# Changing a nanobody against a MoaD/ThiS family protein

The target is a MoaD/ThiS family protein from the TACK group.

Target sequence: MKVKARFVGSLRTLSGKEVLNLELQKPLSLLEVMKKIAKDRPKLRQSFAVLQPRKSRTAMLILVNGREVSVLNGLETTIKNGDEVVFVPVLHGG

Starting nanobody, numbered sequentially along the chain: EVQLVESGGGLVQAGGSLRLSCVASGISSGIYVYAWYRQPPGNERDWVATIVDDLKEYADSVKGRFTVSRDNAKNTLYLQMNSLEPEDTATYYCWDIVNKIWGQGTLVTVSS

Co-folded model of the target and the binder:
């Protein structure tokens, strides 16, 4: 299976590339895809606060094929062949 | 406070074109993250397109026909709709993904 992970803004530096092309053996949840991406990328793992429960509020939006995950299944959203996952840093006041 | 106002809707014949605008006021800083949705009569809102900075994504039903763009100087999001079909008839909304704010919508009617 082929999946694209795209990083916007400052996240490009942390990921090392604007786009990572992922090969998966089977459909995975978004959370599992994020764990695979972060495995060898410690600075990116810090930005993925959802992987570190009890951290302060994350300032990141995640889109799957252009739709924000809160209108899908959140971190349980199934990622399948041809999907593109976009990670967007969001800075809010406070 | 961010507010969104859509315009440019109207009646158009199949095969025609329209350009929708969404003017944002109450400007917020950060990455520009907006979407277009549409609600056909009697149906739920369907995703049409998303723009994130310079990245653009489209629903399969509109790829090749619709183009999303922005003009930062005017704080305006555009949706260029070409080769319109009767199935494109809907109220079109812009959506600020960051602030979770909907516009009031603009009606597009495509006749045969």
């Amino acid at each position: 299976m082929k999946v694209k992970a795209r990083f916007v803004g400052s996240l490009r530096t942390l990921s090392g590339k604007e786009v990572l092309n992922l090969e998966l053996q089977k459909p995975l949840s978004l959370l599992e895809v994020m764990k695979k991406i972060a495995k060898d990328r410690p600075k990116l793992r810090q930005s993925f606060a959802v992987l570190q429960p009890r951290k302060s509020r994350t300032a990141m939006l995640i889109l799957v094929n252009g739709r924000e995950v809160s209108v899908l299944n959140g971190l349980e959203t199934t990622i399948k062949n041809g999907d593109e996952v976009v990670f967007v840093p969001v800075l809010h006041g406070g | 406070e961010v507010q969104l106002v859509e315009s440019g809707g109207g009646l158009v014949q199949a095969g025609g074109s329209l350009r929708l605008s969404c003017v944002a006021s109450g400007i917020s800083s950060g990455i520009y993250v907006y979407a277009w949705y549409r609600q056909p009569p009697g149906n739920e809102r369907d995703w049409v397109a998303t723009i994130v900075d310079d990245l653009k994504e489209y629903a399969d039903s509109v790829k090749g026909r619709f183009t999303v763009s922005r003009d930062n100087a005017k704080n305006t999001l555009y949706l260029q709709m070409n080769s319109l079909e009767p199935e494109d008839t809907a109220t079109y909304y812009c959506w600020d993904i960051v602030n979770k704010i909907w516009g009031q919508g603009t009606l597009v009617t495509v006749s045969s």

Every structure described here, and every gain, loss or neutral effect, is computed rather than measured.

## Step 1: Ile97Leu

Evaluating Ile97Leu, in the binder's CDR3, suggests essentially unchanged predicted binding. Leucine rests against target Glu68 as isoleucine does, and binder Val33 gains a contact with target Leu61. The two hydrophobic side chains differ only in branching, which seems to matter little here. The starting design remains the incumbent, the best design so far and the basis for the next change.

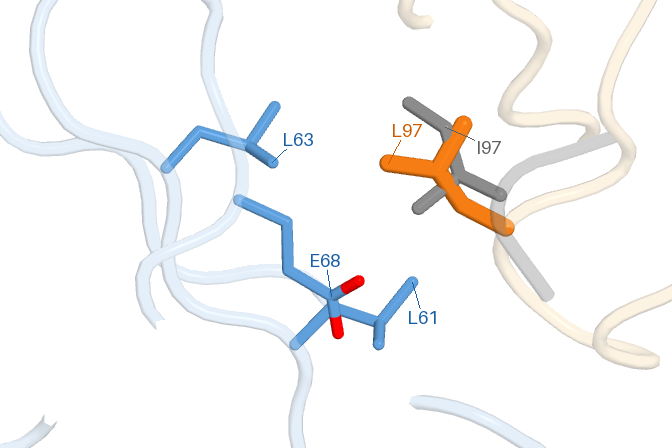
Ile97Leu, with the old side chain in gray, the new one in orange, and target Leu61, Leu63 and Glu68 in blue. Dashes in these pictures mark polar contacts in a single prediction; the text counts only contacts that most of the models share.

## Step 2: Lys100Pro

Once Lys100Pro is introduced into CDR3, the binder is predicted to hold the target far more loosely. Lys100 forms a salt bridge with target Glu68, whereas the variant has no reliable bound structure. Proline removes the positive charge and restricts the backbone, and either effect could be responsible. Lysine stays.

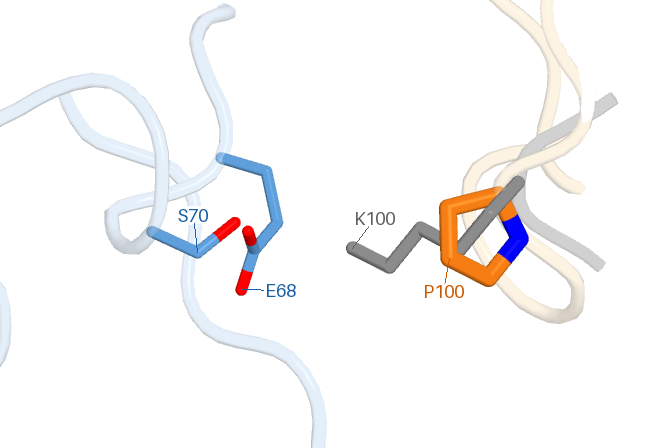
Lys100Pro beside target Glu68 and Ser70.

## Step 3: Ile31Met

The binder bearing Ile31Met, in CDR1, is predicted to perform like the incumbent. Ile31 lies against a hydrophobic patch of target Val8, Val88 and Pro89, while the more flexible methionine makes no lasting contact. The contacts do not explain why losing this packing costs so little. The change is not kept.

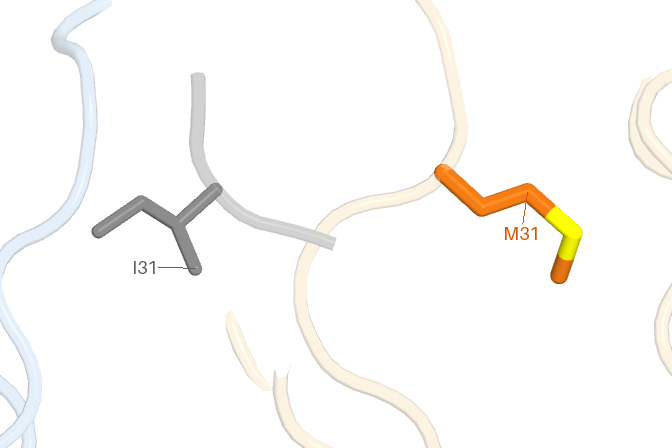
Ile31Met, with the old binder laid onto the new pose and no target residue near enough to draw.

## Step 4: Ile31Val and Lys100Tyr

As long as Ile31Val and Lys100Tyr are both included, the binder is expected to underperform the incumbent. Its placement on the target is uncertain. Valine offers one carbon fewer to target Val8, Val88 and Pro89, and tyrosine cannot replace the salt bridge to target Glu68. Either loss may contribute, and both changes are dropped.

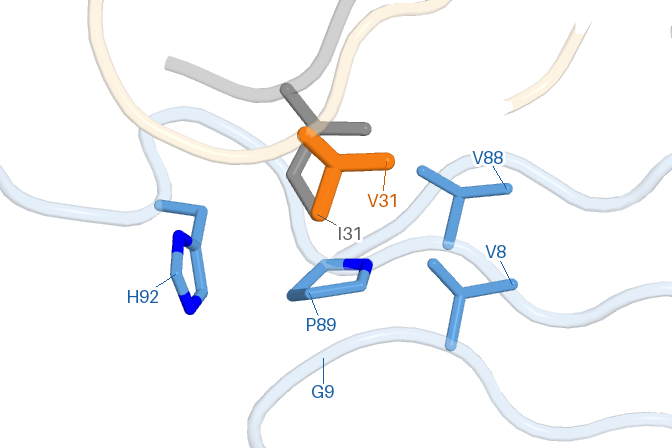
Ile31Val among target Val8, Gly9, Val88, Pro89 and His92.

## Step 5: Ile31Phe and Thr50Ile

Assessed for binding, the variant with Ile31Phe in CDR1 and Thr50Ile in CDR2 is computed to be far weaker than the incumbent. Thr50 sits against target Gly66 and hydrogen bonds to its backbone, and isoleucine lacks the hydroxyl for such a bond. Phenylalanine may also crowd the patch that Ile31 occupies. No dependable complex emerges to check either idea, and the pair is discarded.

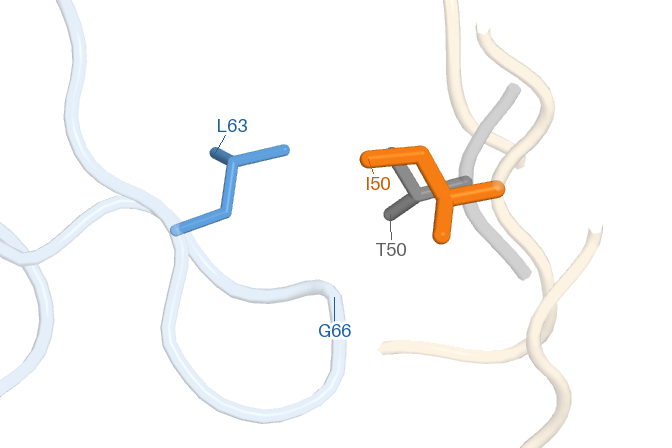
Thr50Ile near target Leu63 and Gly66, with the variant laid onto the earlier design's pose.

## Step 6: Ile97Glu and Val98Leu

The binder with Ile97Glu and Val98Leu, both in CDR3, should by prediction bind far less avidly than the incumbent. Ile97 contacts target Glu68 and Val98 contacts target Leu61, but the variant cannot be placed with confidence. Repulsion between the new glutamate and target Glu68 is plausible, although the larger leucine may also contribute. Neither is retained.

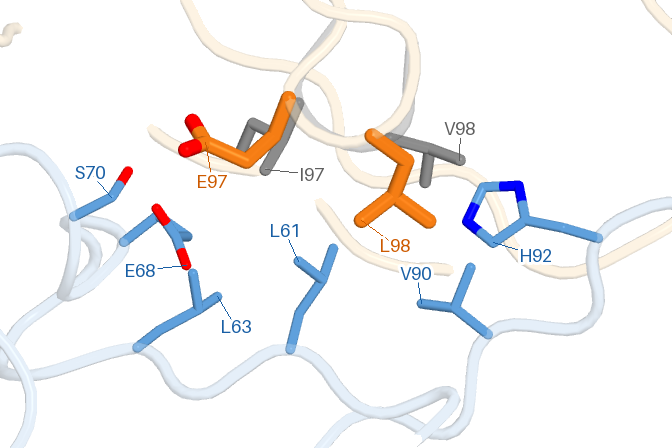
Ile97Glu and Val98Leu overlaid on the earlier pose, near target Leu61, Leu63, Glu68 and Val90.

## Step 7: Asp53Glu

Evaluating Asp53Glu, in CDR2, suggests better predicted binding. Asp53 forms a salt bridge with Arg12 in a target helix, whereas Glu53 in this model only grazes target Val8. Glutamate keeps the negative charge and reaches one carbon farther, but these contacts do not account for the gain. The Glu53 variant becomes the incumbent.

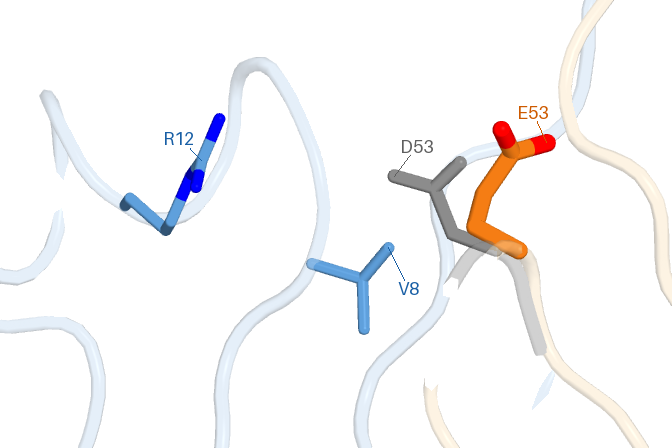
Asp53Glu with target Val8 and Arg12.

## Step 8: Ile97Glu and Lys100Leu

Once Ile97Glu and Lys100Leu are in place, the modelled binding is much looser. In the incumbent, Ile97 touches target Leu61 and Glu68, and Lys100 pairs with that same glutamate. The variant, which finds no convincing position, removes a positive charge and adds a negative one, probably a poor match for this acidic spot. The incumbent stands.

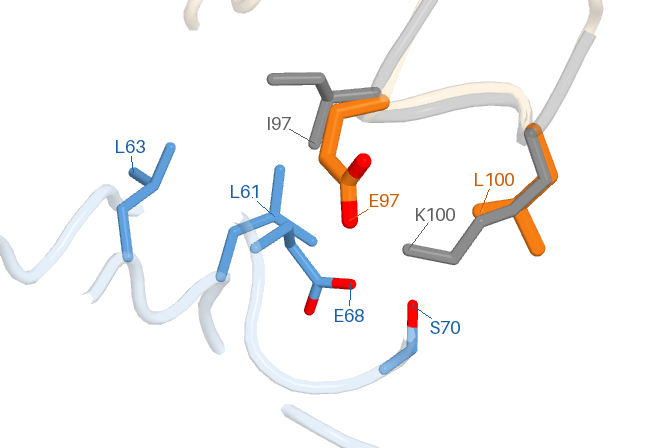
Ile97Glu and Lys100Leu overlaid on the earlier pose, with target Leu61, Leu63, Glu68 and Ser70.

## Step 9: Ser29Tyr and Thr50Arg

The binder bearing Ser29Tyr in CDR1 and Thr50Arg in CDR2 falls far below the incumbent in predicted binding. Its bound arrangement is unresolved. Ser29 has no stable target contact to lose, while Thr50 fits closely against the backbone of target Gly66. A long, charged arginine may not fit there, though an effect of the tyrosine cannot be excluded. Both are set aside.

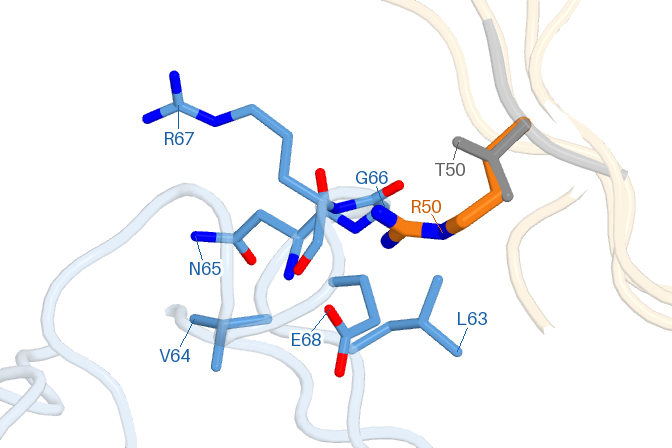
Thr50Arg overlaid on the earlier pose, beside the target stretch from Leu63 to Glu68.

## Step 10: Val98Ile

With Val98Ile included in CDR3, the binder is expected to track the incumbent closely. Isoleucine keeps valine's contact with target Leu61 and also reaches target Val90. These hydrophobic strand residues appear to accommodate an extra carbon without rewarding it, so Val98 stays.

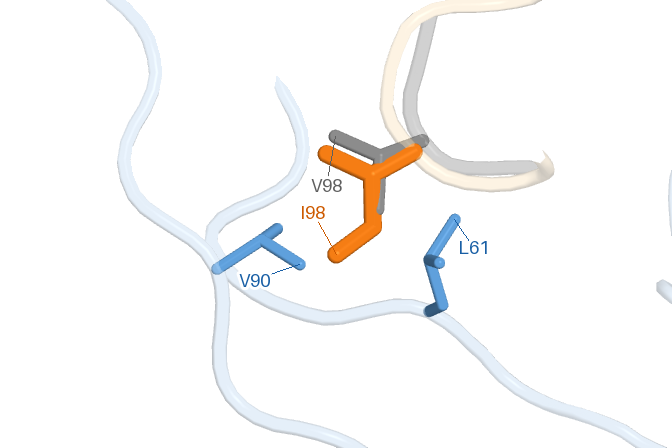
Val98Ile with target Leu61 and Val90.

## Step 11: Val52Ile and Leu55Pro

When the CDR2 pair Val52Ile and Leu55Pro is assessed, the variant is computed to bind far less strongly than the incumbent. Val52 covers target Val8 and Val88, and Leu55 lies on target Arg6 and Val86, all in strands. The variant yields no trustworthy complex. Proline could distort the loop and shorten its reach, or isoleucine could crowd the surface. Neither is carried forward.

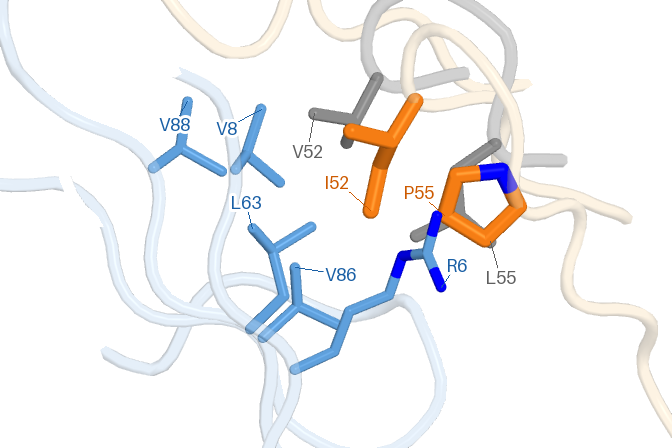
Val52Ile and Leu55Pro with target Arg6, Val8, Leu63, Val86 and Val88.

## Step 12: Ile97Arg

The binder with Ile97Arg is expected to bind far less avidly than the incumbent. Ile97 contacts target Leu61 and Glu68, and although arginine might seem a natural partner for the glutamate, the variant has no well-defined binding mode. Given that leucine is tolerated, the likely requirement here is a moderately sized hydrophobic side chain. The change is rejected.

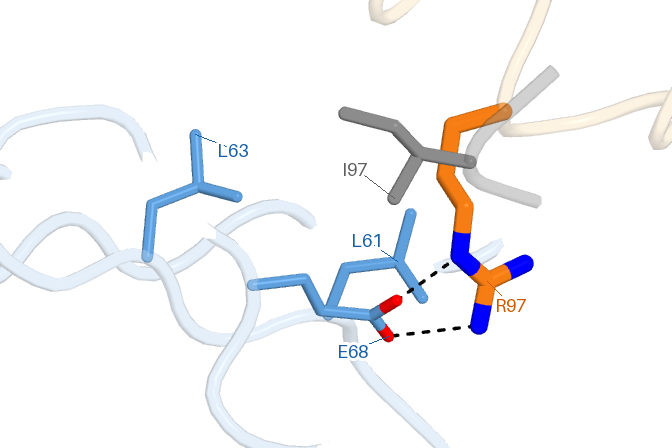
Ile97Arg with target Leu61, Leu63 and Glu68.

## Step 13: Glu57Tyr and Ile97Leu

Evaluating Glu57Tyr in CDR2 together with Ile97Leu in CDR3 suggests far better predicted binding. Glu57 touches target Gly66 but sits near the like charge of target Glu84. Tyr57 hydrogen bonds to that glutamate and packs against target Asn65, Gly66, Glu84 and Val86. Leu97 only brushes target Leu61, Leu63 and Glu68, where isoleucine packs against the first and last, and binder Val33 gains a contact with target Leu61.

Trading repulsion for a hydrogen bond and broader packing is a plausible explanation, especially as Ile97Leu is neutral in step 1. Tyrosine is not tested alone, however, so the gain belongs to the pair. Both join Glu53 in the new incumbent.

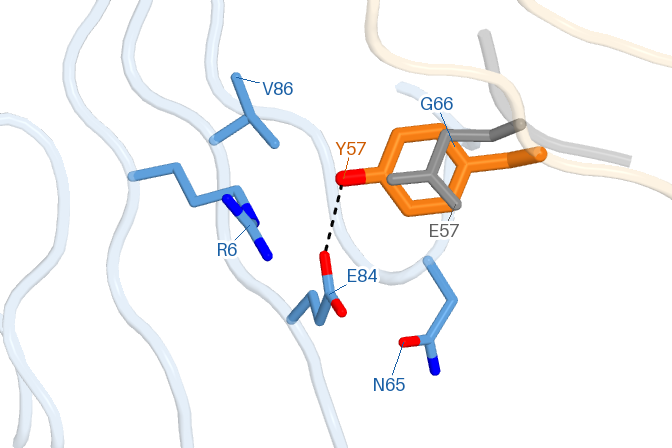
Glu57Tyr with target Arg6, Asn65, Gly66, Glu84 and Val86.

## Step 14: Val52Asn and Tyr57Gln

Once Val52Asn and Tyr57Gln enter CDR2, the binder is predicted to hold the target much more loosely. Polar amides replace both the valine on target Val8 and the ring spanning target Asn65, Gly66, Glu84 and Val86. Lost nonpolar packing is a reasonable inference, though the variant cannot be positioned reliably and the two effects are not separated. The incumbent is unchanged.

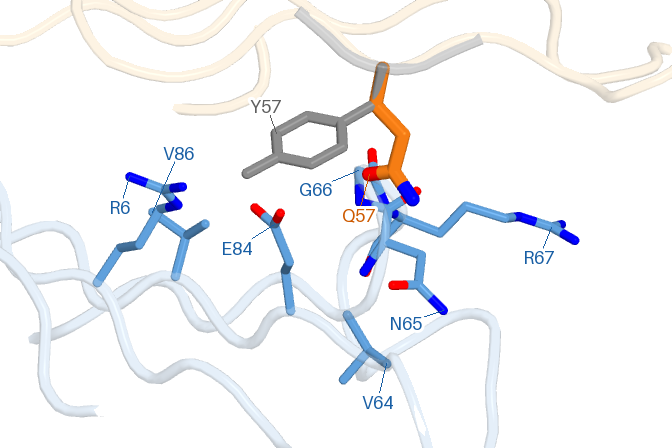
Tyr57Gln overlaid on the earlier pose, near target residues including Asn65, Gly66, Glu84 and Val86.

## Step 15: Tyr57Trp and Lys100Leu

The binder bearing Tyr57Trp and Lys100Leu is predicted to underperform the incumbent. Tryptophan preserves the hydrogen bond to target Glu84 and the packing on target Asn65, Gly66 and Val86, but no longer packs against the glutamate. Leu100 gives up the salt bridge to target Glu68 and finds no stable substitute.

Elsewhere, binder Val52 gains target Val88, while binder Val33 loses it and binder Leu55 loses target Val86. The missing charge pair, shifts around the larger ring, or both may explain the decline. Neither change is kept.

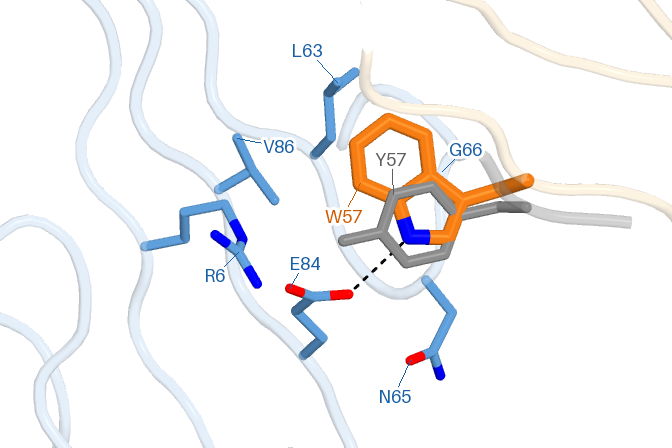
Tyr57Trp with target Arg6, Leu63, Asn65, Gly66, Glu84 and Val86.

## Step 16: Leu55Val

With Leu55Val included in CDR2, the binder is expected to stay level with the incumbent. The shorter valine still meets target Arg6 but no longer reaches target Val86, while binder Leu97 settles against target Leu61. These small differences may offset each other or simply matter little. Leu55 remains.

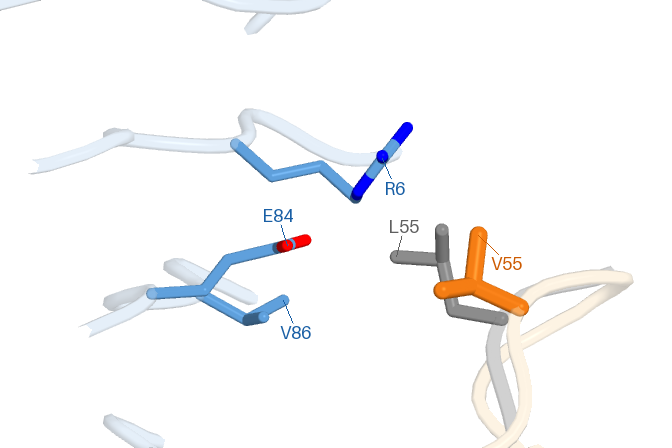
Leu55Val with target Arg6, Glu84 and Val86.

## Step 17: Ser28Thr

Assessed for binding, the CDR1 variant Ser28Thr is computed to be about as strong as the incumbent. Neither side chain makes a persistent target contact, which fits the neutral result. Binder Val33 loses its contacts with target Leu61 and Val88 at no evident cost. Serine is retained.

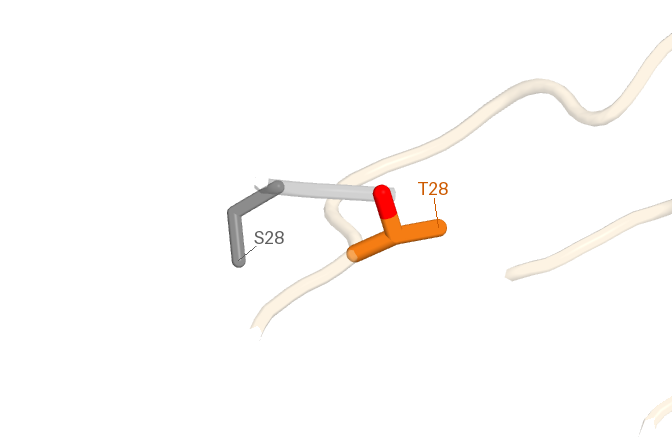
Ser28Thr, with no target residue near enough to draw.

## Step 18: Val98Ile

The binder with Val98Ile, now alongside Tyr57 and Leu97, is predicted to bind about as avidly as the incumbent. In this background both valine and isoleucine contact target Val90. As in step 10, the extra carbon seems to bring no advantage, and Val98 stays.

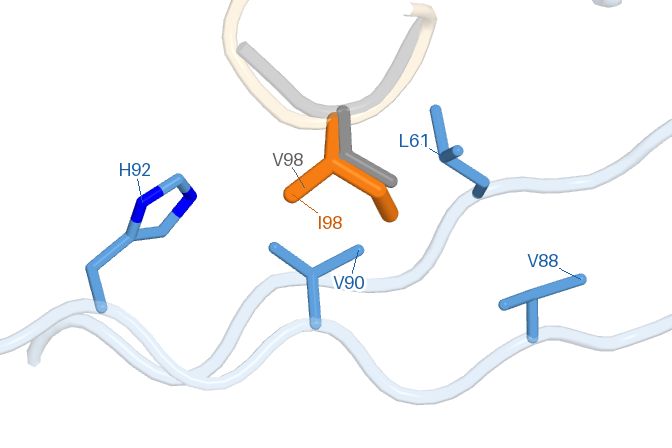
Val98Ile with target Leu61, Val88, Val90 and His92.

## Step 19: Val33Ile and Val52Phe

Evaluating Val33Ile in CDR1 with Val52Phe in CDR2 suggests far poorer predicted binding. Ile33 keeps target Val88 but exchanges target Leu61 for Leu63. Phe52 keeps target Val8 and adds target Val86, and binder Leu97 gains target Leu61 and Leu63.

Binder Leu55 and Tyr57, however, both lose target Val86. The enlarged side chains may displace their neighbours, so that new contacts come at the expense of more useful ones. Neither change is isolated, and both are discarded.

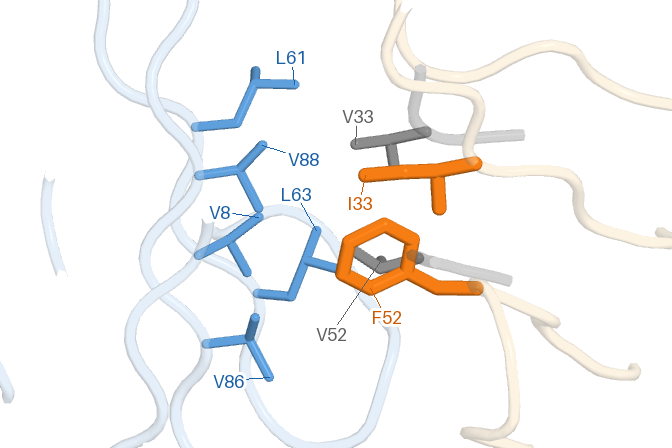
Val33Ile and Val52Phe with target Val8, Leu61, Leu63, Val86 and Val88.

## The resulting design

The best design is the incumbent from step 13. It carries Asp53Glu, Glu57Tyr and Ile97Leu and is predicted to bind far better than the starting nanobody, with moderate confidence in the modelled interface.

Final sequence: EVQLVESGGGLVQAGGSLRLSCVASGISSGIYVYAWYRQPPGNERDWVATIVEDLKYYADSVKGRFTVSRDNAKNTLYLQMNSLEPEDTATYYCWDLVNKIWGQGTLVTVSS

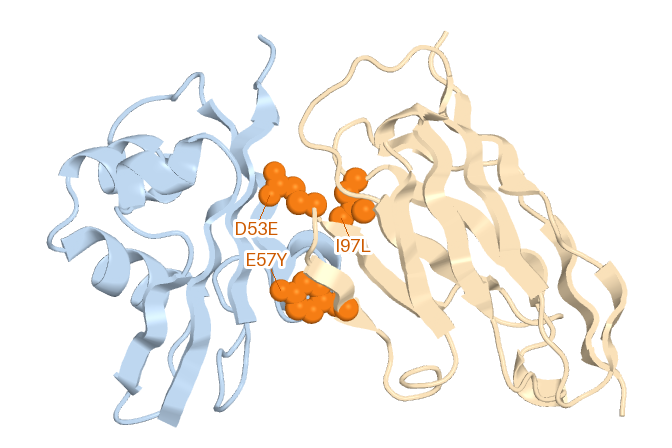
The whole final complex, with the target in pale blue, the binder in pale orange and the side chains that differ from the start as orange spheres.

## What this target wants from a binder

The predictions favor compact hydrophobic side chains over the target's strands. Binder Ile31, Val33, Val52 and Val98 together cover target Val8, Leu61, Val88, Pro89 and Val90, while binder Leu55 meets target Arg6 and Val86. Conservative changes such as Ile31Met, Leu55Val, Ile97Leu and Val98Ile are individually neutral.

Along the target loop from Asn65 to Glu68, the favored chemistry is more specific. Binder framework residue Trp47 rests on target Gly66 and Arg67, the small, polar Thr50 bonds to the backbone of target Gly66, and the positive Lys100 pairs with target Glu68. Every variant that replaces Thr50 or Lys100 fares worse, although only Lys100Pro is tested alone.

At binder position 57, the best design has an uncharged aromatic ring that can hydrogen bond to target Glu84. At position 53, glutamate is favored over aspartate, and in the final model it both packs against target Val8 and forms a salt bridge with target Arg12.

The predictions argue against arginine at binder position 97 and proline at 100. On the weaker evidence of paired changes, they also disfavor glutamate at 97, proline at 55, larger residues at 50, polar amides at 52 and 57, and added bulk at 33 and 52 together.